Mutations in a minibinder against a Moritella ankyrin domain protein

The target is an ankyrin domain protein from an unclassified Moritella.

Target sequence: MNIEHLISYSDNNGNGSTDANLFNDASKFYLEHFRTTENDIQQLQQNSGIEFILNGSNDYKYQTAEIFLENGLDINGVNHFSNRNINALHSAVLLKNKDNVLFLLKHGIDINAKTKNGFTALDWARKIYDKTPTKELNAIIQILEIESNT

Starting binder sequence: MSLKEEFIKAMEKILDSGNVDVISEEDLPSDLAKKLKKAVKKVKNKKLLKKKFKFLKDADELFSKEDDNDEEFVDSMMNVIKFLNK

Predicted structure:
Amino acid sequence: MNIEHLISYSDNNGNGSTDANLFNDASKFYLEHFRTTENDIQQLQQNSGIEFILNGSNDYKYQTAEIFLENGLDINGVNHFSNRNINALHSAVLLKNKDNVLFLLKHGIDINAKTKNGFTALDWARKIYDKTPTKELNAIIQILEIESNT
Amino acid sequence: MSLKEEFIKAMEKILDSGNVDVISEEDLPSDLAKKLKKAVKKVKNKKLLKKKFKFLKDADELFSKEDDNDEEFVDSMMNVIKFLNK
């Protein structure tokens, strides 16, 4: 089972059947205890990167992300499916996830990383906000502006 | 209508209906339609496919006017679908 499937199954916060819940619990246990090897880290690194963990909905995703970072996952890695140099900070902005932004900044993500078309995460946040203003995005913009000036 | 727009609409039809057979040869070029149906039919985790599709679609809107990337988007999505089959 590839690492992204395992992470995905572990992210299913008990959404229905007893068999599905048991499979998710087994996947979570297996992920936490057996799947942070160099090969697993490289597989995730070569595909979605840390954003795949952070874009989960479960309460322990930051714990999982820290384990993967401790085992050599590059926080600055890009999502290789898009071929656009989108990193986890760009992803957190696109999804309007302030907690993911804070986590990534705490762990030293490169706030100045640019997509293929030259946009930082702050540039993306401003572009989305101009189209669709939200409180979440305004808060993210303020956080990123403060960090860019430090 | 561009290939990317046709592909996105075809993906939306499949994901909204849960049925690959809702798309026809009028929706996509025959080779691509066949590859797409076959690949999506194998995906066990449709919820994850929906999430990845939405992410790539939303990200693409931020690039769409600055790059000619129809083939790149289709290829990226097909790679995601194939990866979800592993």
């Amino acid at each position: 089972m590839n690492i992204e499937h395992l992470i995905s199954y572990s992210d299913n916060n008990g959404n229905g059947s007893t068999d599905a819940n048991l499979f998710n619990d087994a996947s979570k246990f297996y992920l936490e205890h057996f799947r942070t090897t160099e090969n697993d880290i490289q597989q995730l690194q070569q595909n979605s990167g840390i954003e795949f963990i952070l874009n989960g909905s479960n309460d322990y995703k930051y714990q999982t992300a820290e384990i993967f970072l401790e085992n050599g996952l590059d926080i600055n890695g890009v999502n290789h499916f898009s071929n656009r140099n989108i990193n986890a900070l760009h992803s957190a902005v696109l999804l309007k996830n302030k907690d993911n932004v804070l986590f990534l900044l705490k762990h030293g993500i490169d706030i100045n990383a640019k997509t293929k078309n030259g946009f930082t995460a702050l540039d993306w946040a401003r572009k989305i906000y101009d189209k669709t203003p939200t409180k979440e995005l305004n808060a993210i913009i303020q956080i990123l502006e403060i960090e860019s000036n430090t | 209508m561009s290939l990317k727009e046709e592909f996105i609409k075809a993906m939306e039809k499949i994901l909204d209906s849960g049925n690959v057979d809702v798309i026809s040869e009028e929706d996509l070029p025959s080779d691509l339609a066949k590859k797409l149906k076959k690949a999506v039919k194998k995906v066990k985790n449709k919820k994850l496919l929906k999430k990845k599709f939405k992410f790539l679609k939303d990200a693409d809107e931020l690039f769409s006017k600055e790059d000619d990337n129809d083939e790149e988007f289709v290829d990226s999505m097909m790679n995601v679908i194939k990866f979800l089959n592993k």

All structures and binding changes described here are computational predictions, not experimental observations.

Trial 1. The starting binder, the first incumbent, receives N to R at position 45, A to P at 59, E to S at 72 and F to H at 83. Loop residue N45 hydrogen-bonds to target S8, and A59 in helix 3 grazes target R84, I86, L94 and W124. In helix 4, E72 forms a salt bridge with target K116, and F83 rests against target N2, E4, N47 and F81. The variant ranks far lower and cannot be placed reliably. Proline may disrupt helix 3, but no mutation is isolated.

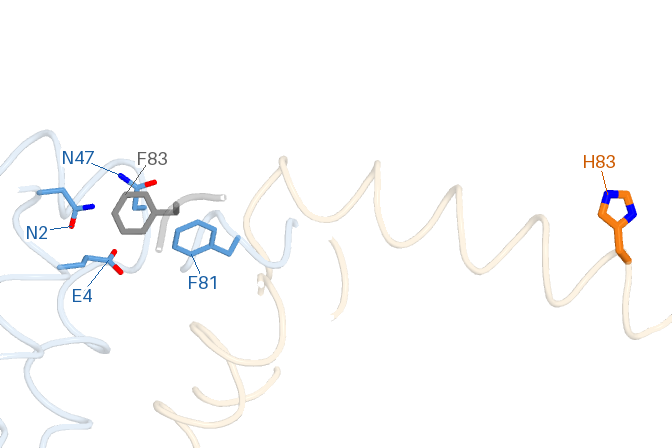
F to H at position 83, overlaid on the incumbent's pose near target N2, E4, N47 and F81, with the old side chain gray, the new one orange and target residues blue. Dashes in these pictures mark polar contacts in a single prediction; only those that persist from model to model count as bonds in the text.

Trial 2. The mutations are F to Y at position 55 and E to L at 72. F55, in helix 3, lies against target S91 and L94, while E72 pairs with target K116. The calculation strongly disfavors the combination. Its pose is uncertain, leaving open whether the added hydroxyl or the lost charge matters more.

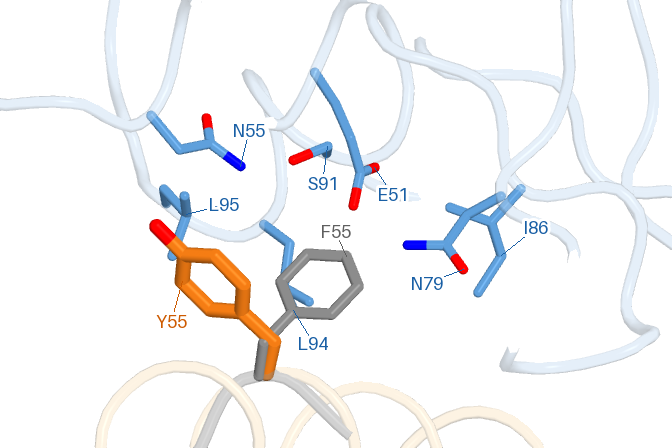
F to Y at position 55, overlaid on the incumbent's pose near target E51, S91, L94 and L95.

Trial 3. E to L at position 72 is tested alone, replacing the partner of target K116. It ranks far lower, again without a dependable pose. This mutation suffices for a large drop, possibly because the starting interface relies on that salt bridge.

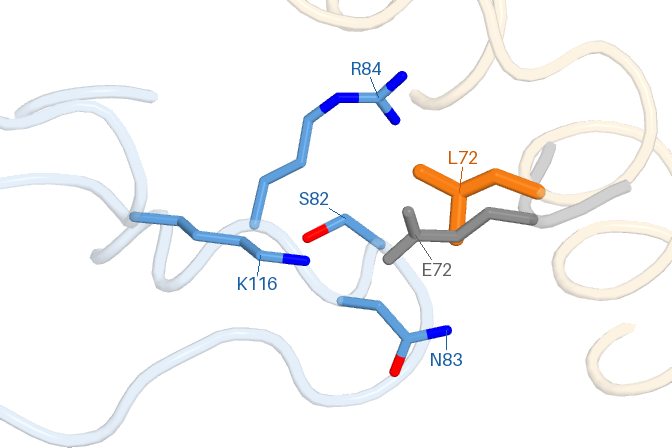
E to L at position 72, with target S82, N83, R84 and K116.

Trial 4. F to Y at position 55 accompanies K to F at 86. F55 contacts target S91 and L94, and the terminal K86 brushes target N2 and H5. The pair is disfavored by the calculation. No trustworthy complex emerges to explain why.

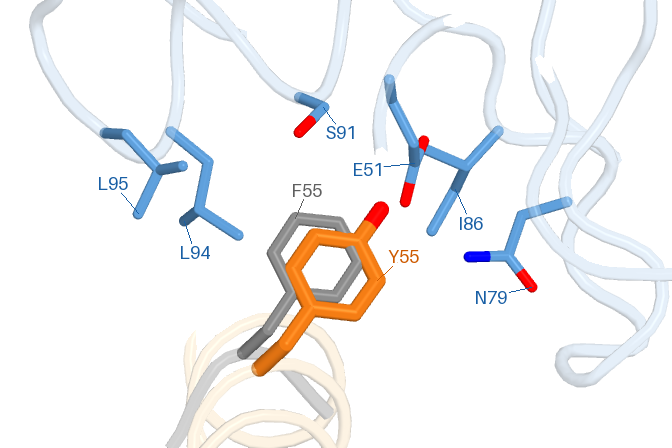
F to Y at position 55, with target E51, I86, S91 and L94.

Trial 5. The binder takes L to F at position 48 and S to D at 76. L48 in helix 3 leans on target F52, and S76 in helix 4 hydrogen-bonds to the backbone of target F81. The result ranks lower, with its placement unresolved. Aspartate lacks serine's hydroxyl donor, which could matter, as could the bulkier ring at 48.

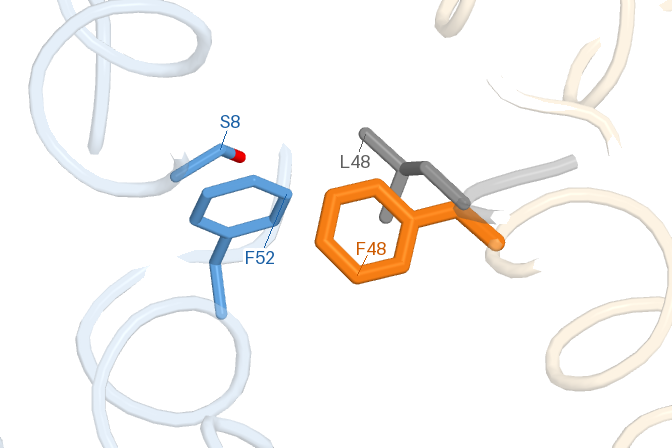
L to F at position 48, with target S8 and F52.

Trial 6. This trial combines L to S at position 48, A to H at 59, L to W at 62 and V to F at 80. L48 meets target F52, and A59 lies just within reach of target I86 and W124. L62 in helix 3 sits against target W124, K127 and I128, and V80 in helix 4 against target F81. The calculation heavily disfavors the set and finds no reliable pose. The added rings may crowd the interface.

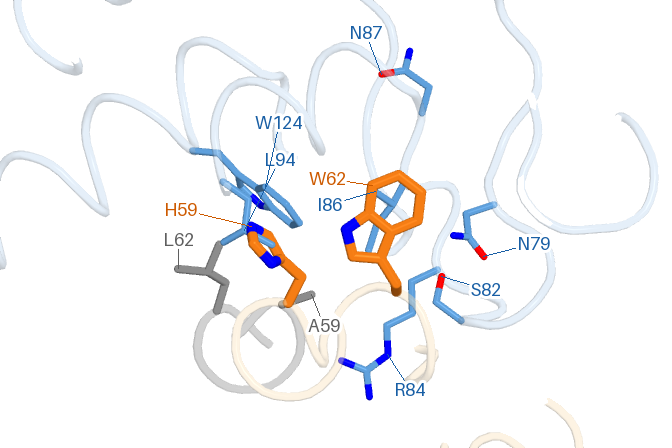
L to W at position 62 and A to H at 59, overlaid on the incumbent's pose near target R84, I86, L94 and W124.

Trial 7. N to E at position 69 is paired with F to N at 83. Loop residue N69 has no persistent target partner, whereas F83 touches target N2, E4, N47 and F81. The variant falls far lower in rank. Its geometry is uncertain, but losing the aromatic surface at 83 is a plausible cause.

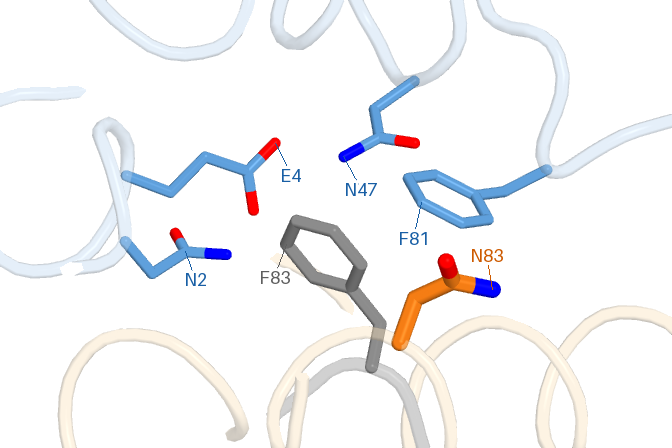
F to N at position 83, with target N2, E4, N47 and F81.

Trial 8. The mutations are L to A at position 48, F to A at 55, E to K at 66 and E to Y at 72. L48 contacts target F52, F55 contacts target S91 and L94, loop residue E66 skims target N117 and F119, and E72 pairs with target K116. This design ranks far lower and has no credible pose. Giving up nonpolar surface and a salt bridge together may be too costly.

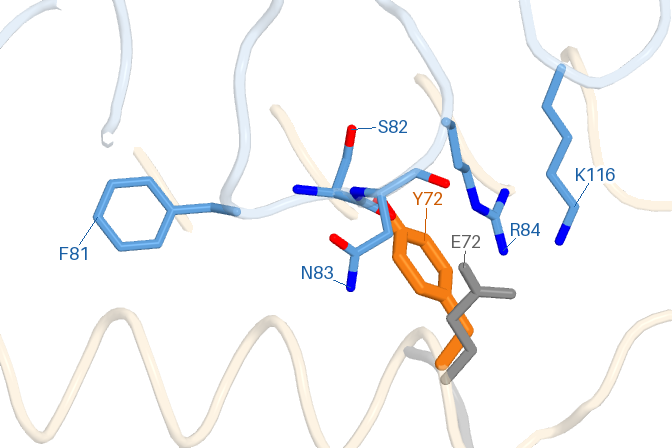
E to Y at position 72, overlaid on the incumbent's pose near target N83, R84 and K116.

Trial 9. The binder receives F to S at position 55, A to K at 59, N to P at 69 and V to A at 80. F55 and A59 both adjoin target L94, N69 makes no lasting contact, and V80 meets target F81. The combination is strongly disfavored, and its placement is doubtful. Smaller side chains at 55 and 80, or a charge beside nonpolar target residues, could be responsible.

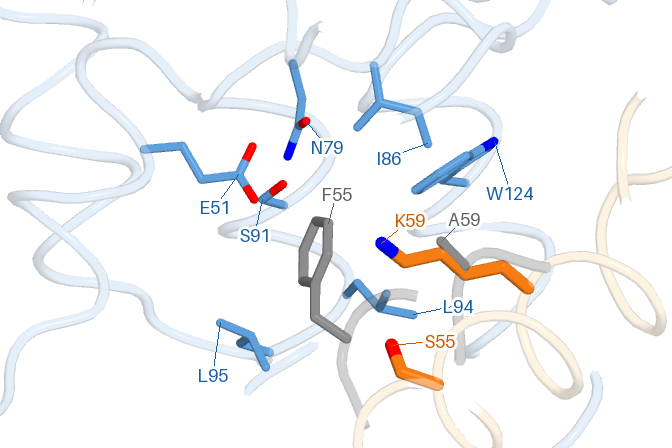
A to K at position 59 and F to S at 55, with target I86, S91, L94 and W124.

Trial 10. K to L at position 51 joins A to F at 59, L to F at 62 and F to I at 83. K51 in helix 3 forms a salt bridge with target D11, A59 and L62 border target W124, and F83 lies against target F81 and its neighbors. The variant ranks far lower. Without a dependable pose, lost charge pairing cannot be distinguished from poor fit.

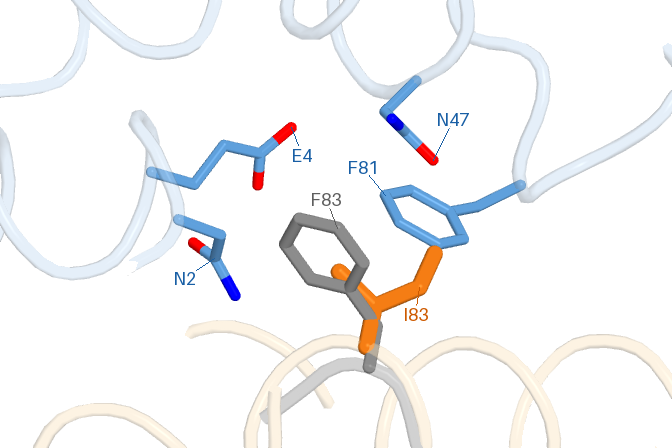
F to I at position 83, overlaid on the incumbent's pose near target N2, E4, N47 and F81.

Trial 11. The mutations, both in helix 3, are L to K at position 56 and A to F at 59. L56 rests on target S82, while A59 only grazes target R84, I86, L94 and W124. The calculation strongly disfavors them and leaves the pose unsettled. Phenylalanine may fit this space poorly, though the lysine is an equally possible cause.

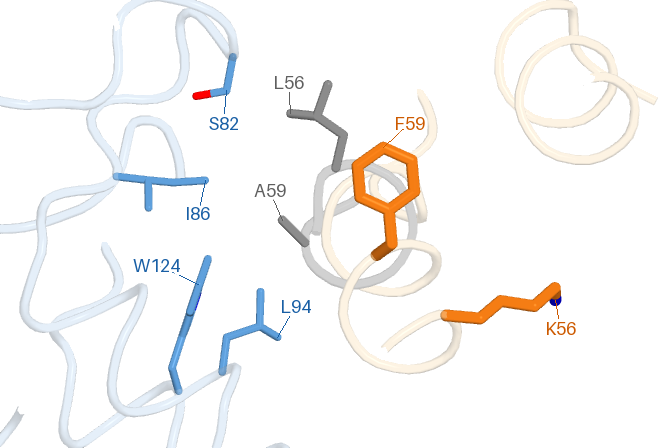
A to F at position 59 and L to K at 56, overlaid on the incumbent's pose near target S82, I86, L94 and W124.

Trial 12. L to E at position 62 comes with K to W at 86. L62 nestles against target W124, K127 and I128, and K86 lightly contacts target N2 and H5. The pair ranks far lower, with no reliable complex. A carboxylate may suit the tryptophan and isoleucine poorly, despite the nearby lysine.

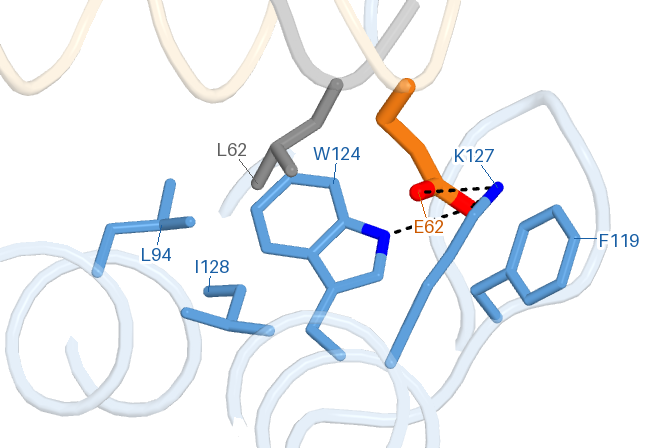
L to E at position 62, with target W124, K127 and I128.

Trial 13. F to Y at position 55 is tested alone, adding a hydroxyl to the ring that contacts target S91 and L94. It ranks lower. The pose is too uncertain to show why, and the starting binder remains the incumbent.

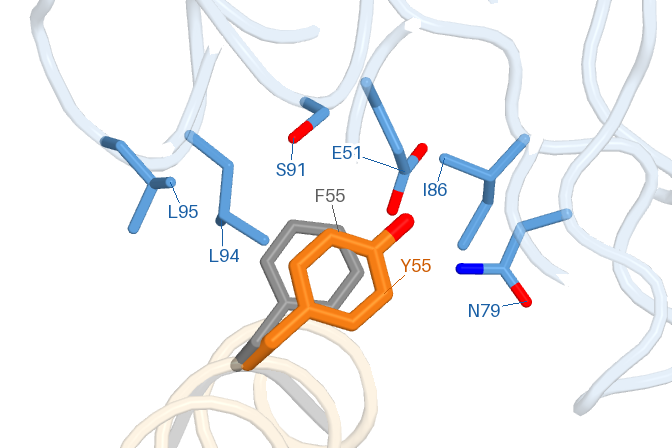
F to Y at position 55, with target E51, S91, L94 and L95.

Trial 14. F to Y at position 55 is combined with F to D at 63. F55 contacts target S91 and L94, and F63 in helix 3 lies against target R84, I86, T115, N117 and W124. The calculation strongly favors this variant, which becomes the incumbent. Y55 hydrogen-bonds to target E51 and S91 and touches target I86 and L94. D63 forms a salt bridge with target R84, hydrogen-bonds to target T115 and W124, and makes backbone hydrogen bonds with target R84 and N117. Elsewhere, binder K65 reaches target N117, and binder S76 hydrogen-bonds to target N83. Only D63 separates this design from trial 13, so it accounts for the reversal when Y55 is present. Its carboxylate probably satisfies polar loop residues that phenylalanine merely covered.

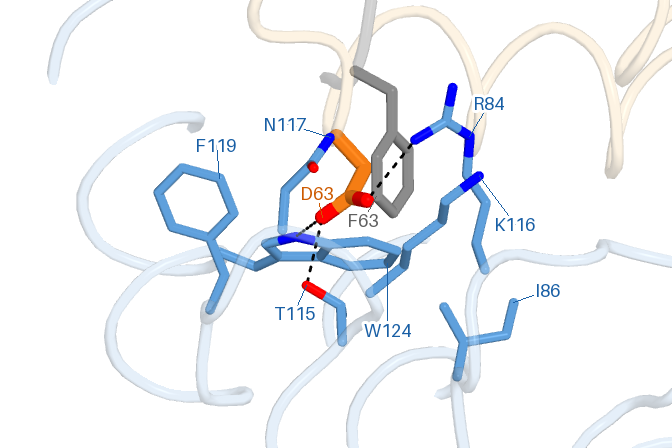
F to D at position 63, with target R84, T115, N117 and W124.

Trial 15. The new incumbent takes L to K at position 48 and D to Q at 60. L48 touches target F52, and D60 in helix 3 forms a salt bridge with target R84. The rank is essentially unchanged, and neither mutation is kept. K48 has no stable partner, Q60 only brushes target R84, and binder K52 loses its bonds to target E4 and S48. These contacts appear dispensable, although new ones, such as binder S76 bonding to the backbone of target S82, may compensate.

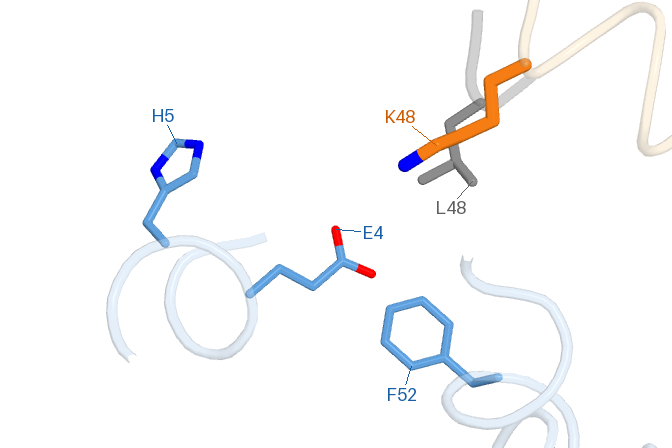
L to K at position 48, with target E4, H5 and F52.

Trial 16. The mutations are Y to S at position 55 and F to L at 83. Y55 engages target E51, I86, S91 and L94, and F83 spans target N2, E4, N47 and F81. The variant ranks lower. S55 scarcely reaches target E51 and N79, L83 retains only target F81, and binder L56 loses target S82. The smaller side chains probably leave too much surface uncovered, though their effects are not separated.

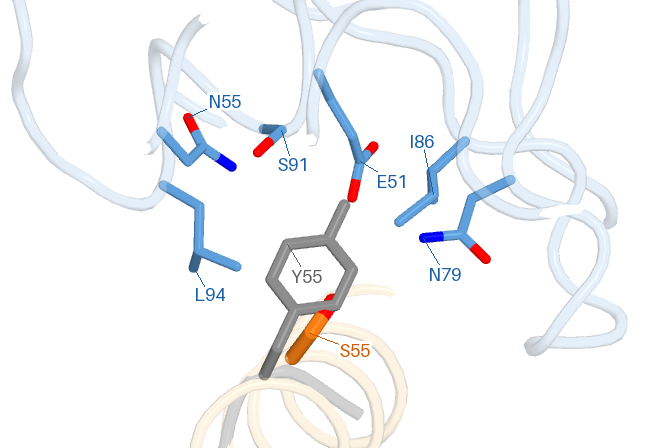
Y to S at position 55, with target E51, I86, S91 and L94.

Trial 17. E to L at position 72 again replaces the salt bridge to target K116, now with Y55 and D63 present. The variant ranks level with the incumbent and is not adopted. L72 lies along target N83 and K116, and binder S76 gains a hydrogen bond to the backbone of target S82. The contrast with trial 3 suggests that a better-anchored interface can exchange this charge pair for nonpolar contact.

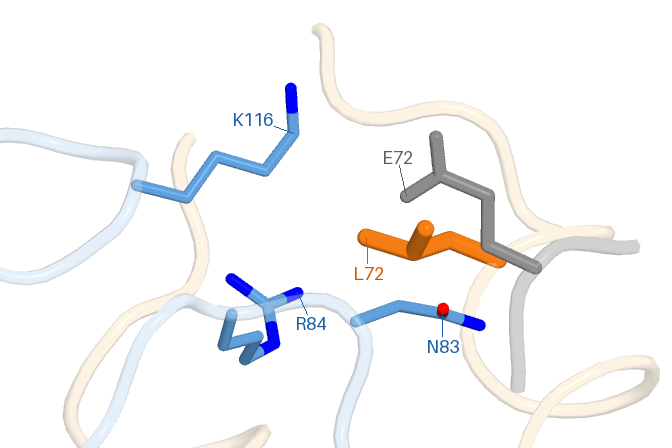
E to L at position 72, with target N83, R84 and K116.

Trial 18. K to E at position 52 reverses a charge in helix 3, where K52 forms a salt bridge with target E4 and a hydrogen bond to target S48. The mutation is favored by the calculation and carried forward. E52 loses both bonds and merely skims target F52, so the contacts do not explain the gain.

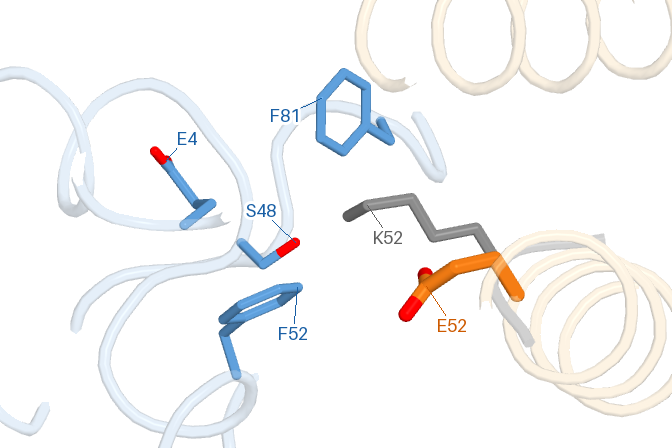
K to E at position 52, with target E4, S48, F52 and F81.

Trial 19. The incumbent receives A to I at position 59, D to E at 68, E to L at 72 and K to D at 82. A59 grazes target R84, I86, L94 and W124, and loop residue D68 pairs with target R84. E72 touches target N83 and pairs with target K116, while K82 in helix 4 has no regular partner. The variant ranks higher, and all four mutations are kept. I59 fits against target S82, R84, I86 and W124, and E68 keeps the salt bridge while adding a hydrogen bond to target N117. L72 contacts target N83 and K116, and D82 stays unengaged. Binder Y55 gains target L95, while binder K51 loses a backbone bond to target N55 and D63 loses its packing against target W124. Fuller packing at 59 and longer reach at 68 are plausible contributors, but neither is isolated.

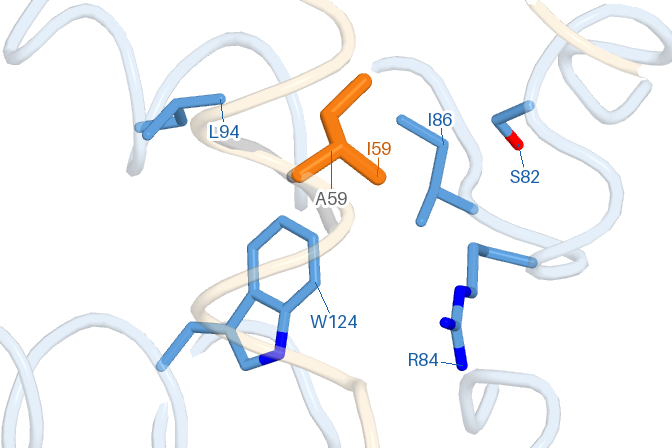
A to I at position 59, with target S82, R84, I86 and W124.

The design from trial 19 is the best overall. It ranks far higher than the start, with a confidently predicted interface, and carries E52, Y55, I59, D63, E68, L72 and D82.

Final binder sequence: MSLKEEFIKAMEKILDSGNVDVISEEDLPSDLAKKLKKAVKKVKNKKLLKKEFKYLKDIDELDSKEDENDELFVDSMMNVIDFLNK

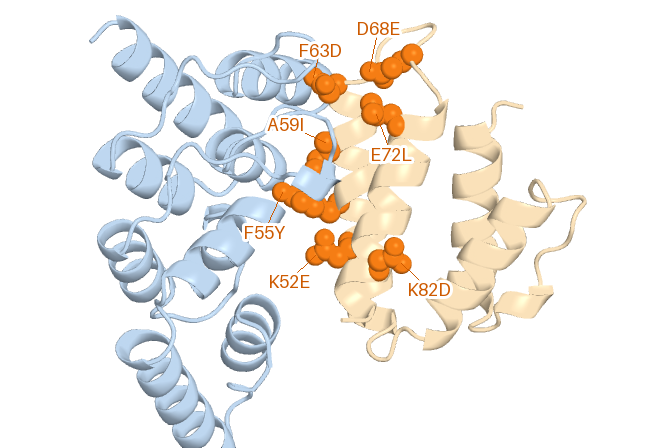
The final complex, with the target pale blue, the binder pale orange and side chains that differ from the start as orange spheres.

The predictions favor a binder that presents acidic side chains to the target's loops and nonpolar ones to the adjoining surface. The best-supported choice is aspartate at binder position 63, facing target R84, T115 and N117, with D60 and E68 also pairing with that arginine. Along helix 3, the favored design has tyrosine at 55, bonding to target E51 and S91 and covering target L94 and L95, although tyrosine is disfavored without D63. It places medium-sized aliphatic residues at 59 and 62, against target I86, W124 and I128, and favors glutamate over lysine at 52 for unexplained reasons. In helix 4, S76 supplies hydrogen bonds, while V80 and F83 cover target F81.

The calculations argue against shrinking the rings at 55 and 83, and against bulky or charged residues at 59 and 62, though all such evidence comes from combined mutations. Replacing glutamate with leucine at 72 is strongly disfavored in the starting binder and tolerated once Y55 and D63 are in place.